# Designing a nanobody against a Prevotellaceae Knr4/Smi1-like domain-containing protein

Target sequence: MDFQVLSKAKADIHSIEQELSVSIPADYKAFLIEHNGICTENTIVRIEAIEEETLLNVLFGSDPQLNRALTLEYWNTEYKDDIPESALLIGDFQDGGFLLLIPAGNDKGVYYYDHAYTFESSDDDGNTYFLADTFDAFINSLK

Starting nanobody, numbered sequentially along its chain: EVQLVESGGGVVQPGGSLRLSCVASRISSDLRLMAWYRQTPGNQRDWLATIFESGDTLYADSVKGRFTVSRDNAKNTVYLQMNSLRPEDTALYYCRDNVYGYWGQGTLVTVSS

Backbone model:
């Protein structure tokens, strides 16, 4: 997977967990510490339930100097009422969908979350599809 | 091969209620990530609600507050409770396994004024 790191600053995991009221799983935490957000152009993700492929765009970072649209804090605040309480939006796709992480419990996993991103749309296409059991399983499946 | 079978559709008056059921034919179908959709003639299927293995749920804005999805794992069944039904809720209703992409055959709901 070819990517560019969004921030050279070290992610403050404690601050993220406190602000967003989530517990980040160890594998995603290690990724955030090593790469505080990434962007990529040609990384294919397959969604088995709909037999489609899409392109990963951004894995969000956490840095006050980043454009807010590249940050964990912005998207998880904006979508707080639209996702499960324990879930975390961790990235997006070029088609406008989100990468959703549920860090623990029976629903632990990584999902594609297709929520229409318009304020005035009468169409609400919030579809959720399973991608992988863990963050590491998801990342290791990418080429 | 897994079959999903919807039932509970019918004709109701506006303001009425219906409960739809979705039964998986095979236990290997774990119901890990299930969803309800509906389709009106000449249109694509619209997503309504998703239910996770834990029972956590997501809803489309058009049905939030009126529809409730639930599950009974002992019966390998997912339910859609529809309240305050409107004529625009008239559609063919489907359940789907959003891990593997299996569809049910659908059950018809008609809300007639």
């Amino acid at each position: 997977m070819d990517f560019q790191v969004l921030s050279k600053a070290k992610a403050d995991i404690h601050s993220i967990e406190q602000e967003l009221s989530v517990s980040i799983p160890a594998d995603y935490k290690a990724f955030l510490i090593e790469h505080n957000g990434i962007c990529t152009e040609n990384t294919i993700v397959r969604i088995e339930a709909i037999e489609e492929e899409t392109l990963l765009n951004v894995l969000f970072g956490s840095d006050p100097q980043l454009n807010r649209a590249l940050t964990l804090e912005y998207w998880n605040t904006e979508y707080k009422d639209d996702i499960p309480e324990s879930a975390l939006l961790i990235g997006d796709f070029q088609d406008g969908g989100f990468l959703l992480l549920i860090p623990a419990g029976n629903d632990k996993g990584v999902y594609y979350y297709d929520h229409a991103y318009t304020f005035e749309s009468s169409d609400d296409d919030g579809n959720t599809y399973f991608l992988a059991d863990t963050f590491d399983a998801f990342i290791n499946s990418l080429k | 091969e897994v079959q999903l079978v919807e039932s509970g559709g019918g004709v109701v008056q506006p303001g009425g209620s219906l409960r739809l059921s979705c039964v998986a034919s095979r236990i290997s179908s774990d119901l890990r990530l299930m969803a309800w959709y509906r389709q009106t003639p000449g249109n694509q299927r619209d997503w309504l609600a998703t239910i996770f293995e834990s029972g956590d749920t997501l809803y489309a804005d058009s049905v939030k507050g009126r529809f409730t999805v639930s599950r009974d794992n002992a019966k390998n069944t997912v339910y859609l409770q529809m309240n305050s039904l409107r004529p625009e809720d008239t559609a063919l209703y489907y359940c789907r396994d959003n891990v593997y992409g299996y569809w049910g055959q659908g059950t018809l709901v008609t809300v007639s004024s």

Nothing here is measured: the structures and binding effects are all computational predictions.

## Arg32 to Ala

Is the binder improved by changing Arg32 to Ala?

Prediction: It appears not; binding worsens sharply. In CDR1, Arg32 rests against the target's Phe130 and forms a salt bridge with its Asp133. Alanine has neither the reach nor the charge to do so, and this design finds no reliable position on the target. Arg32 stays.

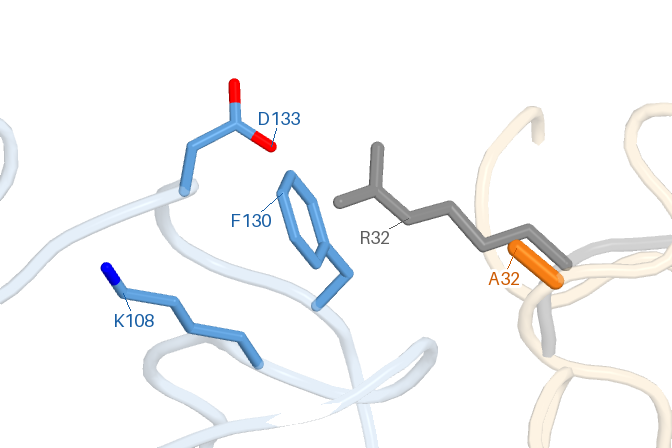
Arg32 to Ala, overlaid on the earlier pose, with the old side chain gray, the new one orange, and target residues Lys108, Phe130 and Asp133 blue. The close-ups each come from a single predicted structure, whose polar contacts are dashed; the text goes by what most predictions agree on, which may be fewer bonds.

## Phe52 to Leu and Ser54 to Tyr

Where does Phe52 to Leu with Ser54 to Tyr land relative to the working design?

Prediction: Far below it. In CDR2, Phe52 nestles among target residues Pro84, Ile102, Asp107, Tyr111 and Thr128, while Ser54 hydrogen-bonds to that same Asp107. No convincing complex emerges after the changes. Leucine may underfill the site or tyrosine may crowd it, but their effects cannot be separated.

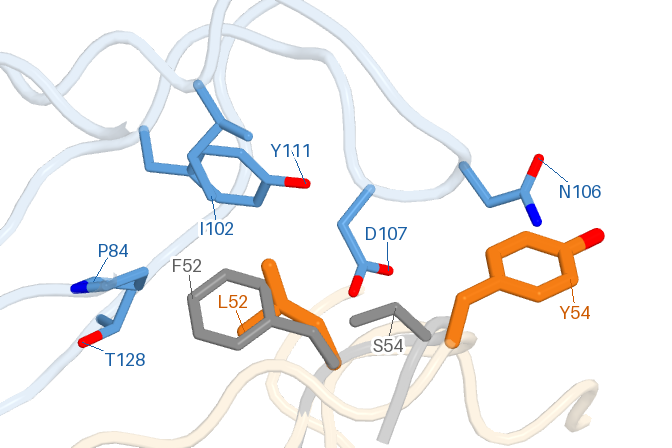
Phe52 to Leu and Ser54 to Tyr, near target residues Pro84, Asp107 and Tyr111.

## Asp56 to Asn

Is Asp56 to Asn positive, negative or null for affinity?

Prediction: Null, most likely. Asp56 in CDR2 sits near another negative charge, the target's Asp107. Asparagine replaces that pairing with a hydrogen bond, and the binder's Tyr37 picks up contact with target Gly126. The chemistry looks friendlier but brings no clear benefit, so Asp56 remains.

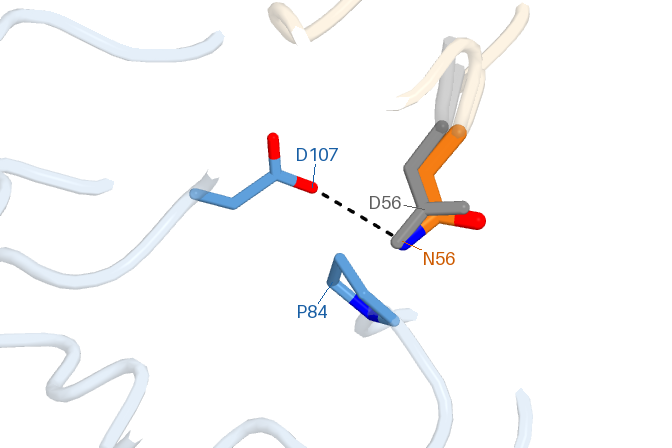
Asp56 to Asn, beside target residues Pro84 and Asp107.

## Phe52 to Trp

Does Phe52 to Trp improve the binder?

Prediction: It appears so. Tryptophan meets the same target residues as phenylalanine, including Pro84, Ile102 and Tyr111. Its larger ring system plausibly fills this largely hydrophobic patch more completely. Trp52 joins the working design.

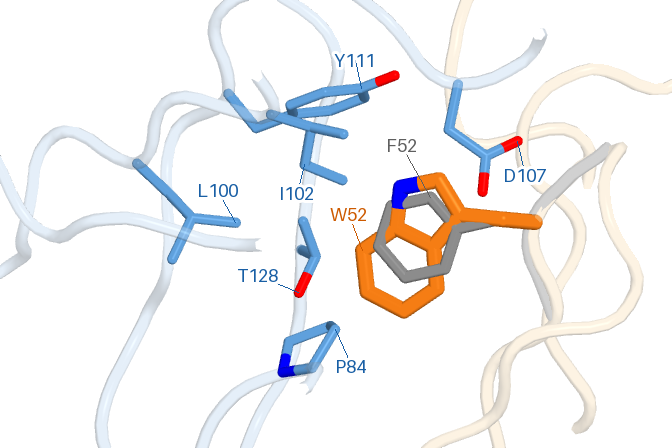
Phe52 to Trp, among target residues Pro84, Leu100, Ile102 and Tyr111.

## Thr57 to Ala

Where does Thr57 to Ala stand against the working design?

Prediction: Above it. Neither side chain makes lasting contact with the target from this CDR2 position, so the contacts do not explain the gain. Ala57 is carried forward alongside Trp52.

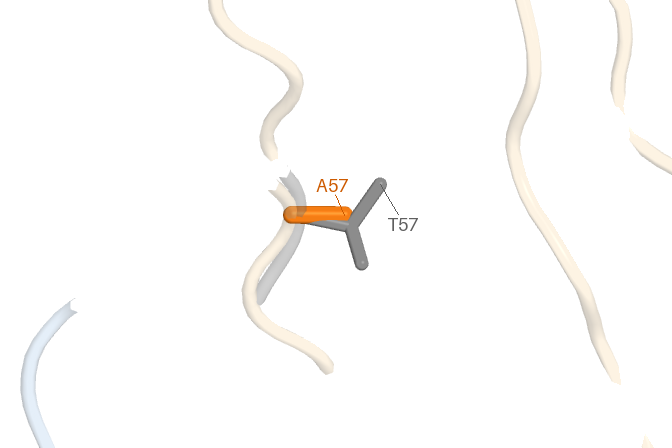
Thr57 to Ala, with no target residue close enough to show.

## Leu58 to Phe

How does Leu58 to Phe rate for affinity?

Prediction: Strongly negative, most likely. Leu58 in CDR2 lies against the target's Ile83 and Pro84. Phenylalanine is also hydrophobic, yet this design cannot be placed with confidence, perhaps because a flat, bulky ring fits poorly where a branched chain sits. Leucine is kept.

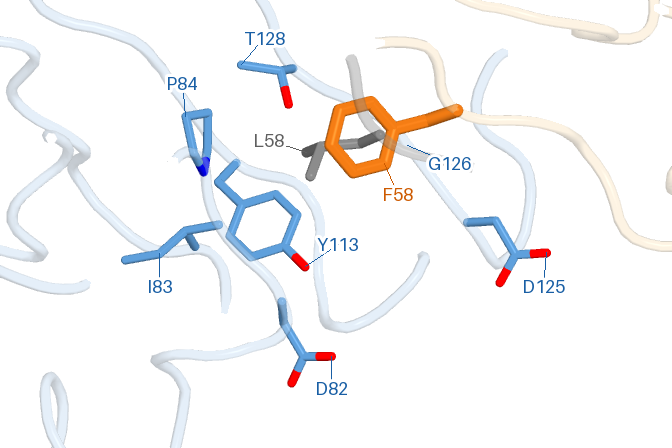
Leu58 to Phe, near target residues Ile83, Pro84 and Tyr113.

## Gly101 to Ala

Is the binder better with Gly101 changed to Ala?

Prediction: It appears not; it fares far worse. Gly101 in CDR3 only grazes the target's Ala49. Alanine makes fuller contact there, but the framework's Tyr37 loses touch with target Asn127. The added methyl may nudge the binder or restrict the loop's shape. Glycine stays.

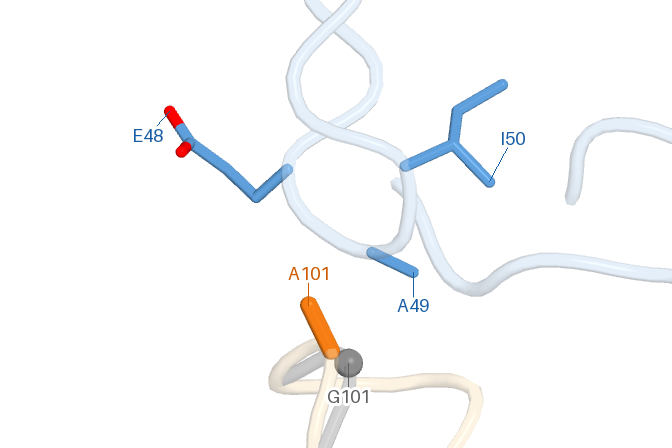
Gly101 to Ala, beside target residues Glu48, Ala49 and Ile50.

## Val99 to Gly

Where does Val99 to Gly land relative to the working design?

Prediction: Far below it. Val99 in CDR3 presses against the target's Phe130, whereas glycine merely brushes that ring and the target's Glu48 and Ala49. Lost hydrophobic contact and a looser loop are both plausible costs. Val99 is retained.

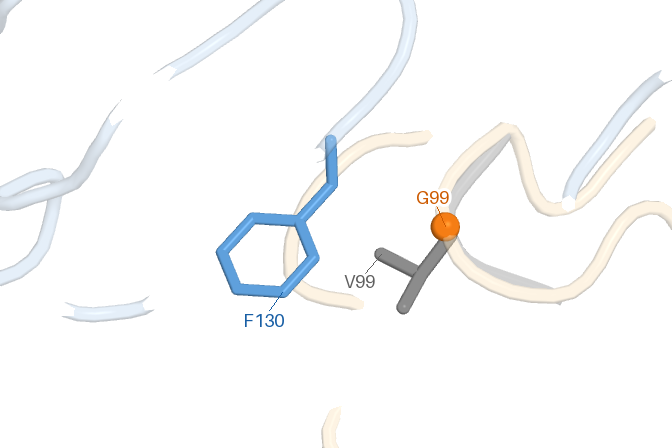
Val99 to Gly, next to target Phe130.

## Trp52 to Phe and Asn98 to Gln

Is Trp52 to Phe with Asn98 to Gln positive, negative or null for affinity?

Prediction: Negative, most likely. Asn98 in CDR3 hydrogen-bonds to the target backbone at Thr128 and Phe130 and leans on Tyr129 between them. Glutamine preserves all this and adds a hydrogen bond to target Asn127. However, position 52 loses target Thr128, while the binder's Leu33 and Tyr37 lose target Phe130 and Asn127, respectively. This design alone cannot apportion the cost, and neither change is kept.

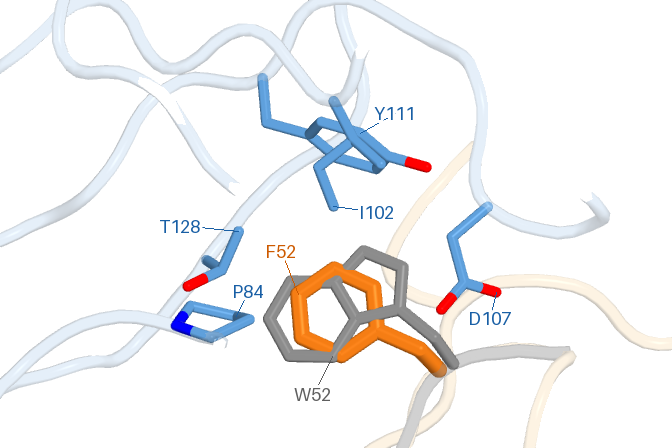
Trp52 to Phe, near target residues Pro84, Tyr111 and Thr128.

## Leu58 to Gln

Is the binder improved by Leu58 to Gln?

Prediction: It appears not; binding weakens greatly. Glutamine trades leucine's contact with target Ile83 and Pro84 for a hydrogen bond to the backbone of neighboring Asp82. Contacts shift elsewhere too, with the binder's Leu33 and Tyr37 again losing target Phe130 and Asn127. A polar bond seems a poor substitute for a snug nonpolar fit, and Leu58 stays.

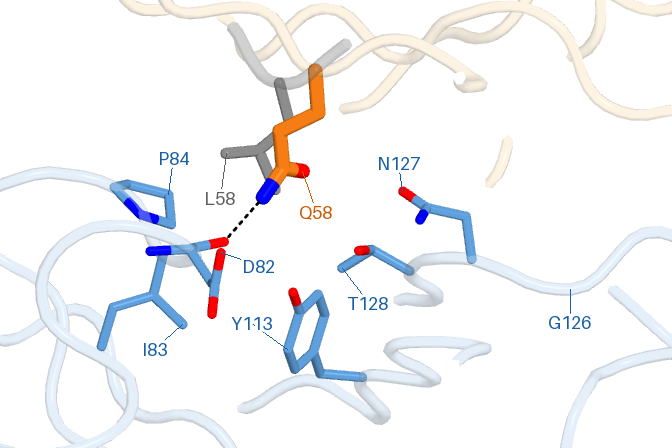
Leu58 to Gln, beside target residues Asp82, Ile83 and Pro84.

## Asn98 to Asp and Gly101 to Ala

Where does Asn98 to Asp with Gly101 to Ala stand against the working design?

Prediction: Far below it, with no dependable bound arrangement. Aspartate brings a charge and cannot donate a side-chain hydrogen bond to the target backbone as asparagine can. But Gly101 to Ala is already very costly alone, so aspartate's share is unknown. Both are dropped.

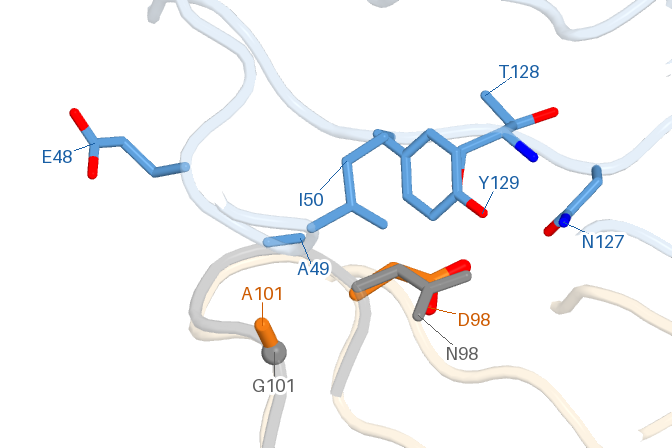
Asn98 to Asp and Gly101 to Ala, overlaid on the earlier pose near target residues Ala49, Thr128 and Tyr129.

## Trp52 to Phe

How does Trp52 to Phe, on its own, rate for affinity?

Prediction: Strongly negative, most likely. Phenylalanine reaches the same target residues, though the binder's Tyr37 loses target Asn127. This again suggests that the larger ring fits better, and Trp52 stays. The reversal could also account for the earlier setback with Asn98 to Gln, so that glutamine need not be harmful.

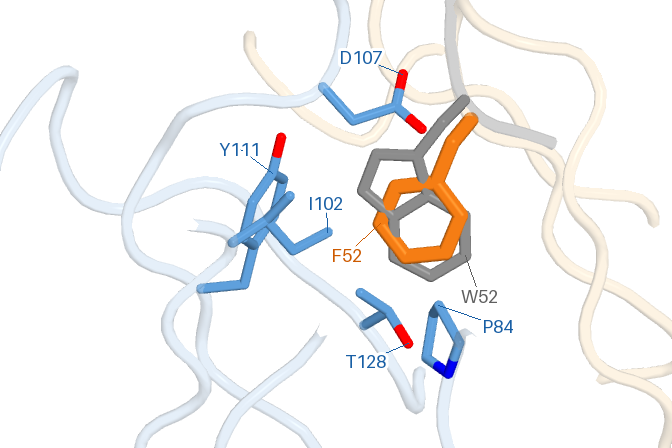
Trp52 to Phe, among target residues Pro84, Ile102, Asp107, Tyr111 and Thr128.

## Arg32 to Val and Leu58 to Tyr

Do Arg32 to Val and Leu58 to Tyr together improve the binder?

Prediction: It appears not; the design does far worse, and its placement is uncertain. Valine cannot form the salt bridge to target Asp133, and tyrosine brings a ring to the spot by target Ile83 and Pro84 where phenylalanine fares badly. Either could be responsible, and neither is adopted.

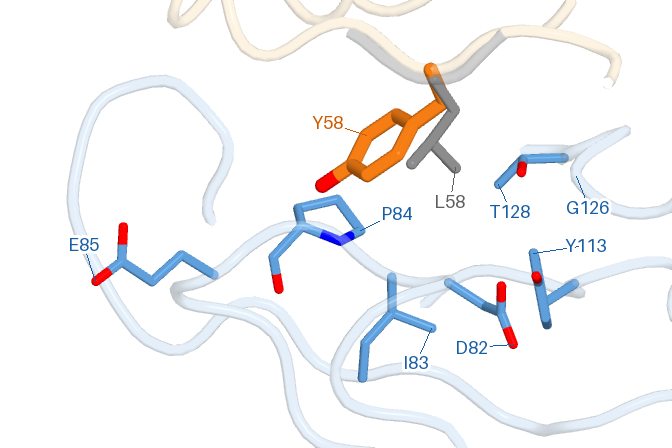
Leu58 to Tyr, overlaid on the earlier pose near target residues Ile83, Pro84 and Tyr113.

## Glu53 to Lys and Tyr59 to Val

Where does Glu53 to Lys with Tyr59 to Val land relative to the working design?

Prediction: Above it. In CDR2, Lys53 keeps glutamate's contact with target Asn106 and its backbone hydrogen bond to target Asp107. Position 59 has no steady partner on the target before or after. Elsewhere, the binder's Ser62 gains a hydrogen bond to target Asp124, and its Arg96 a salt bridge with target Glu120. A positive charge may suit this acidic surface, but neither change is tested alone. Both are carried forward.

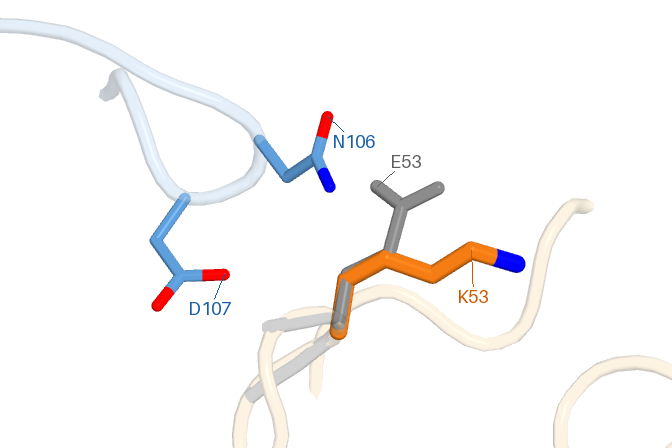
Glu53 to Lys, beside target residues Asn106 and Asp107.

## Val99 to Ile

Is Val99 to Ile positive, negative or null for affinity?

Prediction: Null, most likely. Both branched side chains sit against the target's Phe130, and the extra carbon seems to add nothing. Val99 remains.

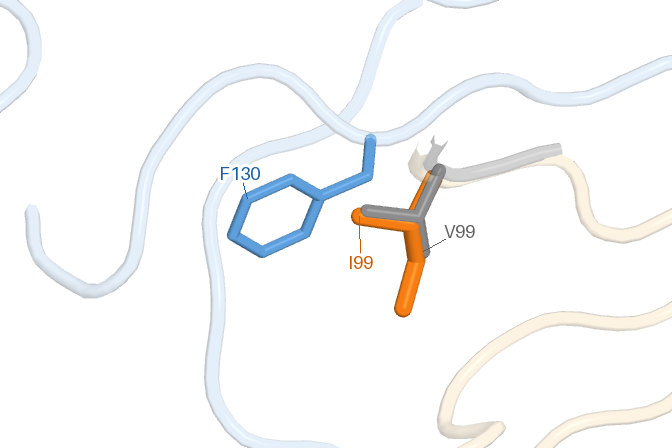
Val99 to Ile, next to target Phe130.

## What this target wants from a binder

The best design combines Phe52 to Trp, Glu53 to Lys, Thr57 to Ala and Tyr59 to Val. It has a confidently modelled interface and is predicted to be far better than the start.

Final sequence: EVQLVESGGGVVQPGGSLRLSCVASRISSDLRLMAWYRQTPGNQRDWLATIWKSGDALVADSVKGRFTVSRDNAKNTVYLQMNSLRPEDTALYYCRDNVYGYWGQGTLVTVSS

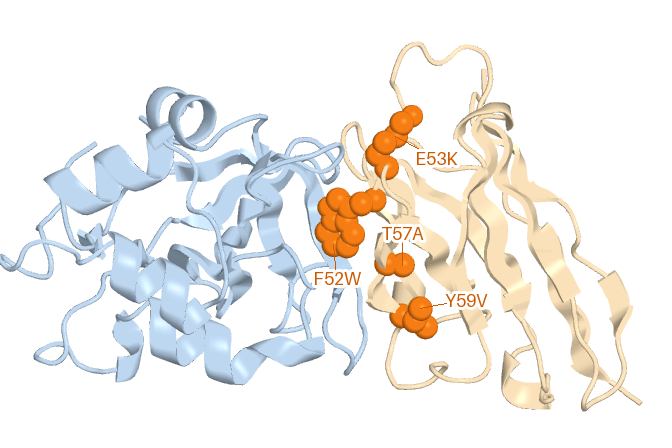
The final complex, with the target pale blue, the binder pale orange and the changed side chains as orange spheres.

The predictions favor hydrophobic side chains matched to their sites: a large tryptophan at binder position 52 against the target's Pro84, Ile102 and Tyr111, leucine at 58 against its Ile83 and Pro84, and valine or isoleucine at 99 against its Phe130. They also favor arginine at 32, within reach of target Asp133, and glycine at 101. Ala57 and the pairing of Lys53 with Val59 help for less certain reasons.

The binder's Leu33 and Asn98 hold the target strand around Tyr129, its framework Tyr37 and Trp47 meet target Asn127, and its Ser54 bonds to target Asp107, though none of these is changed in isolation.

The predictions argue against trimming positions 32 or 99 to tiny side chains, shrinking the ring at 52, enlarging 101, or putting an aromatic or polar residue at 58. An added hydrogen bond is not enough by itself to signal a better design.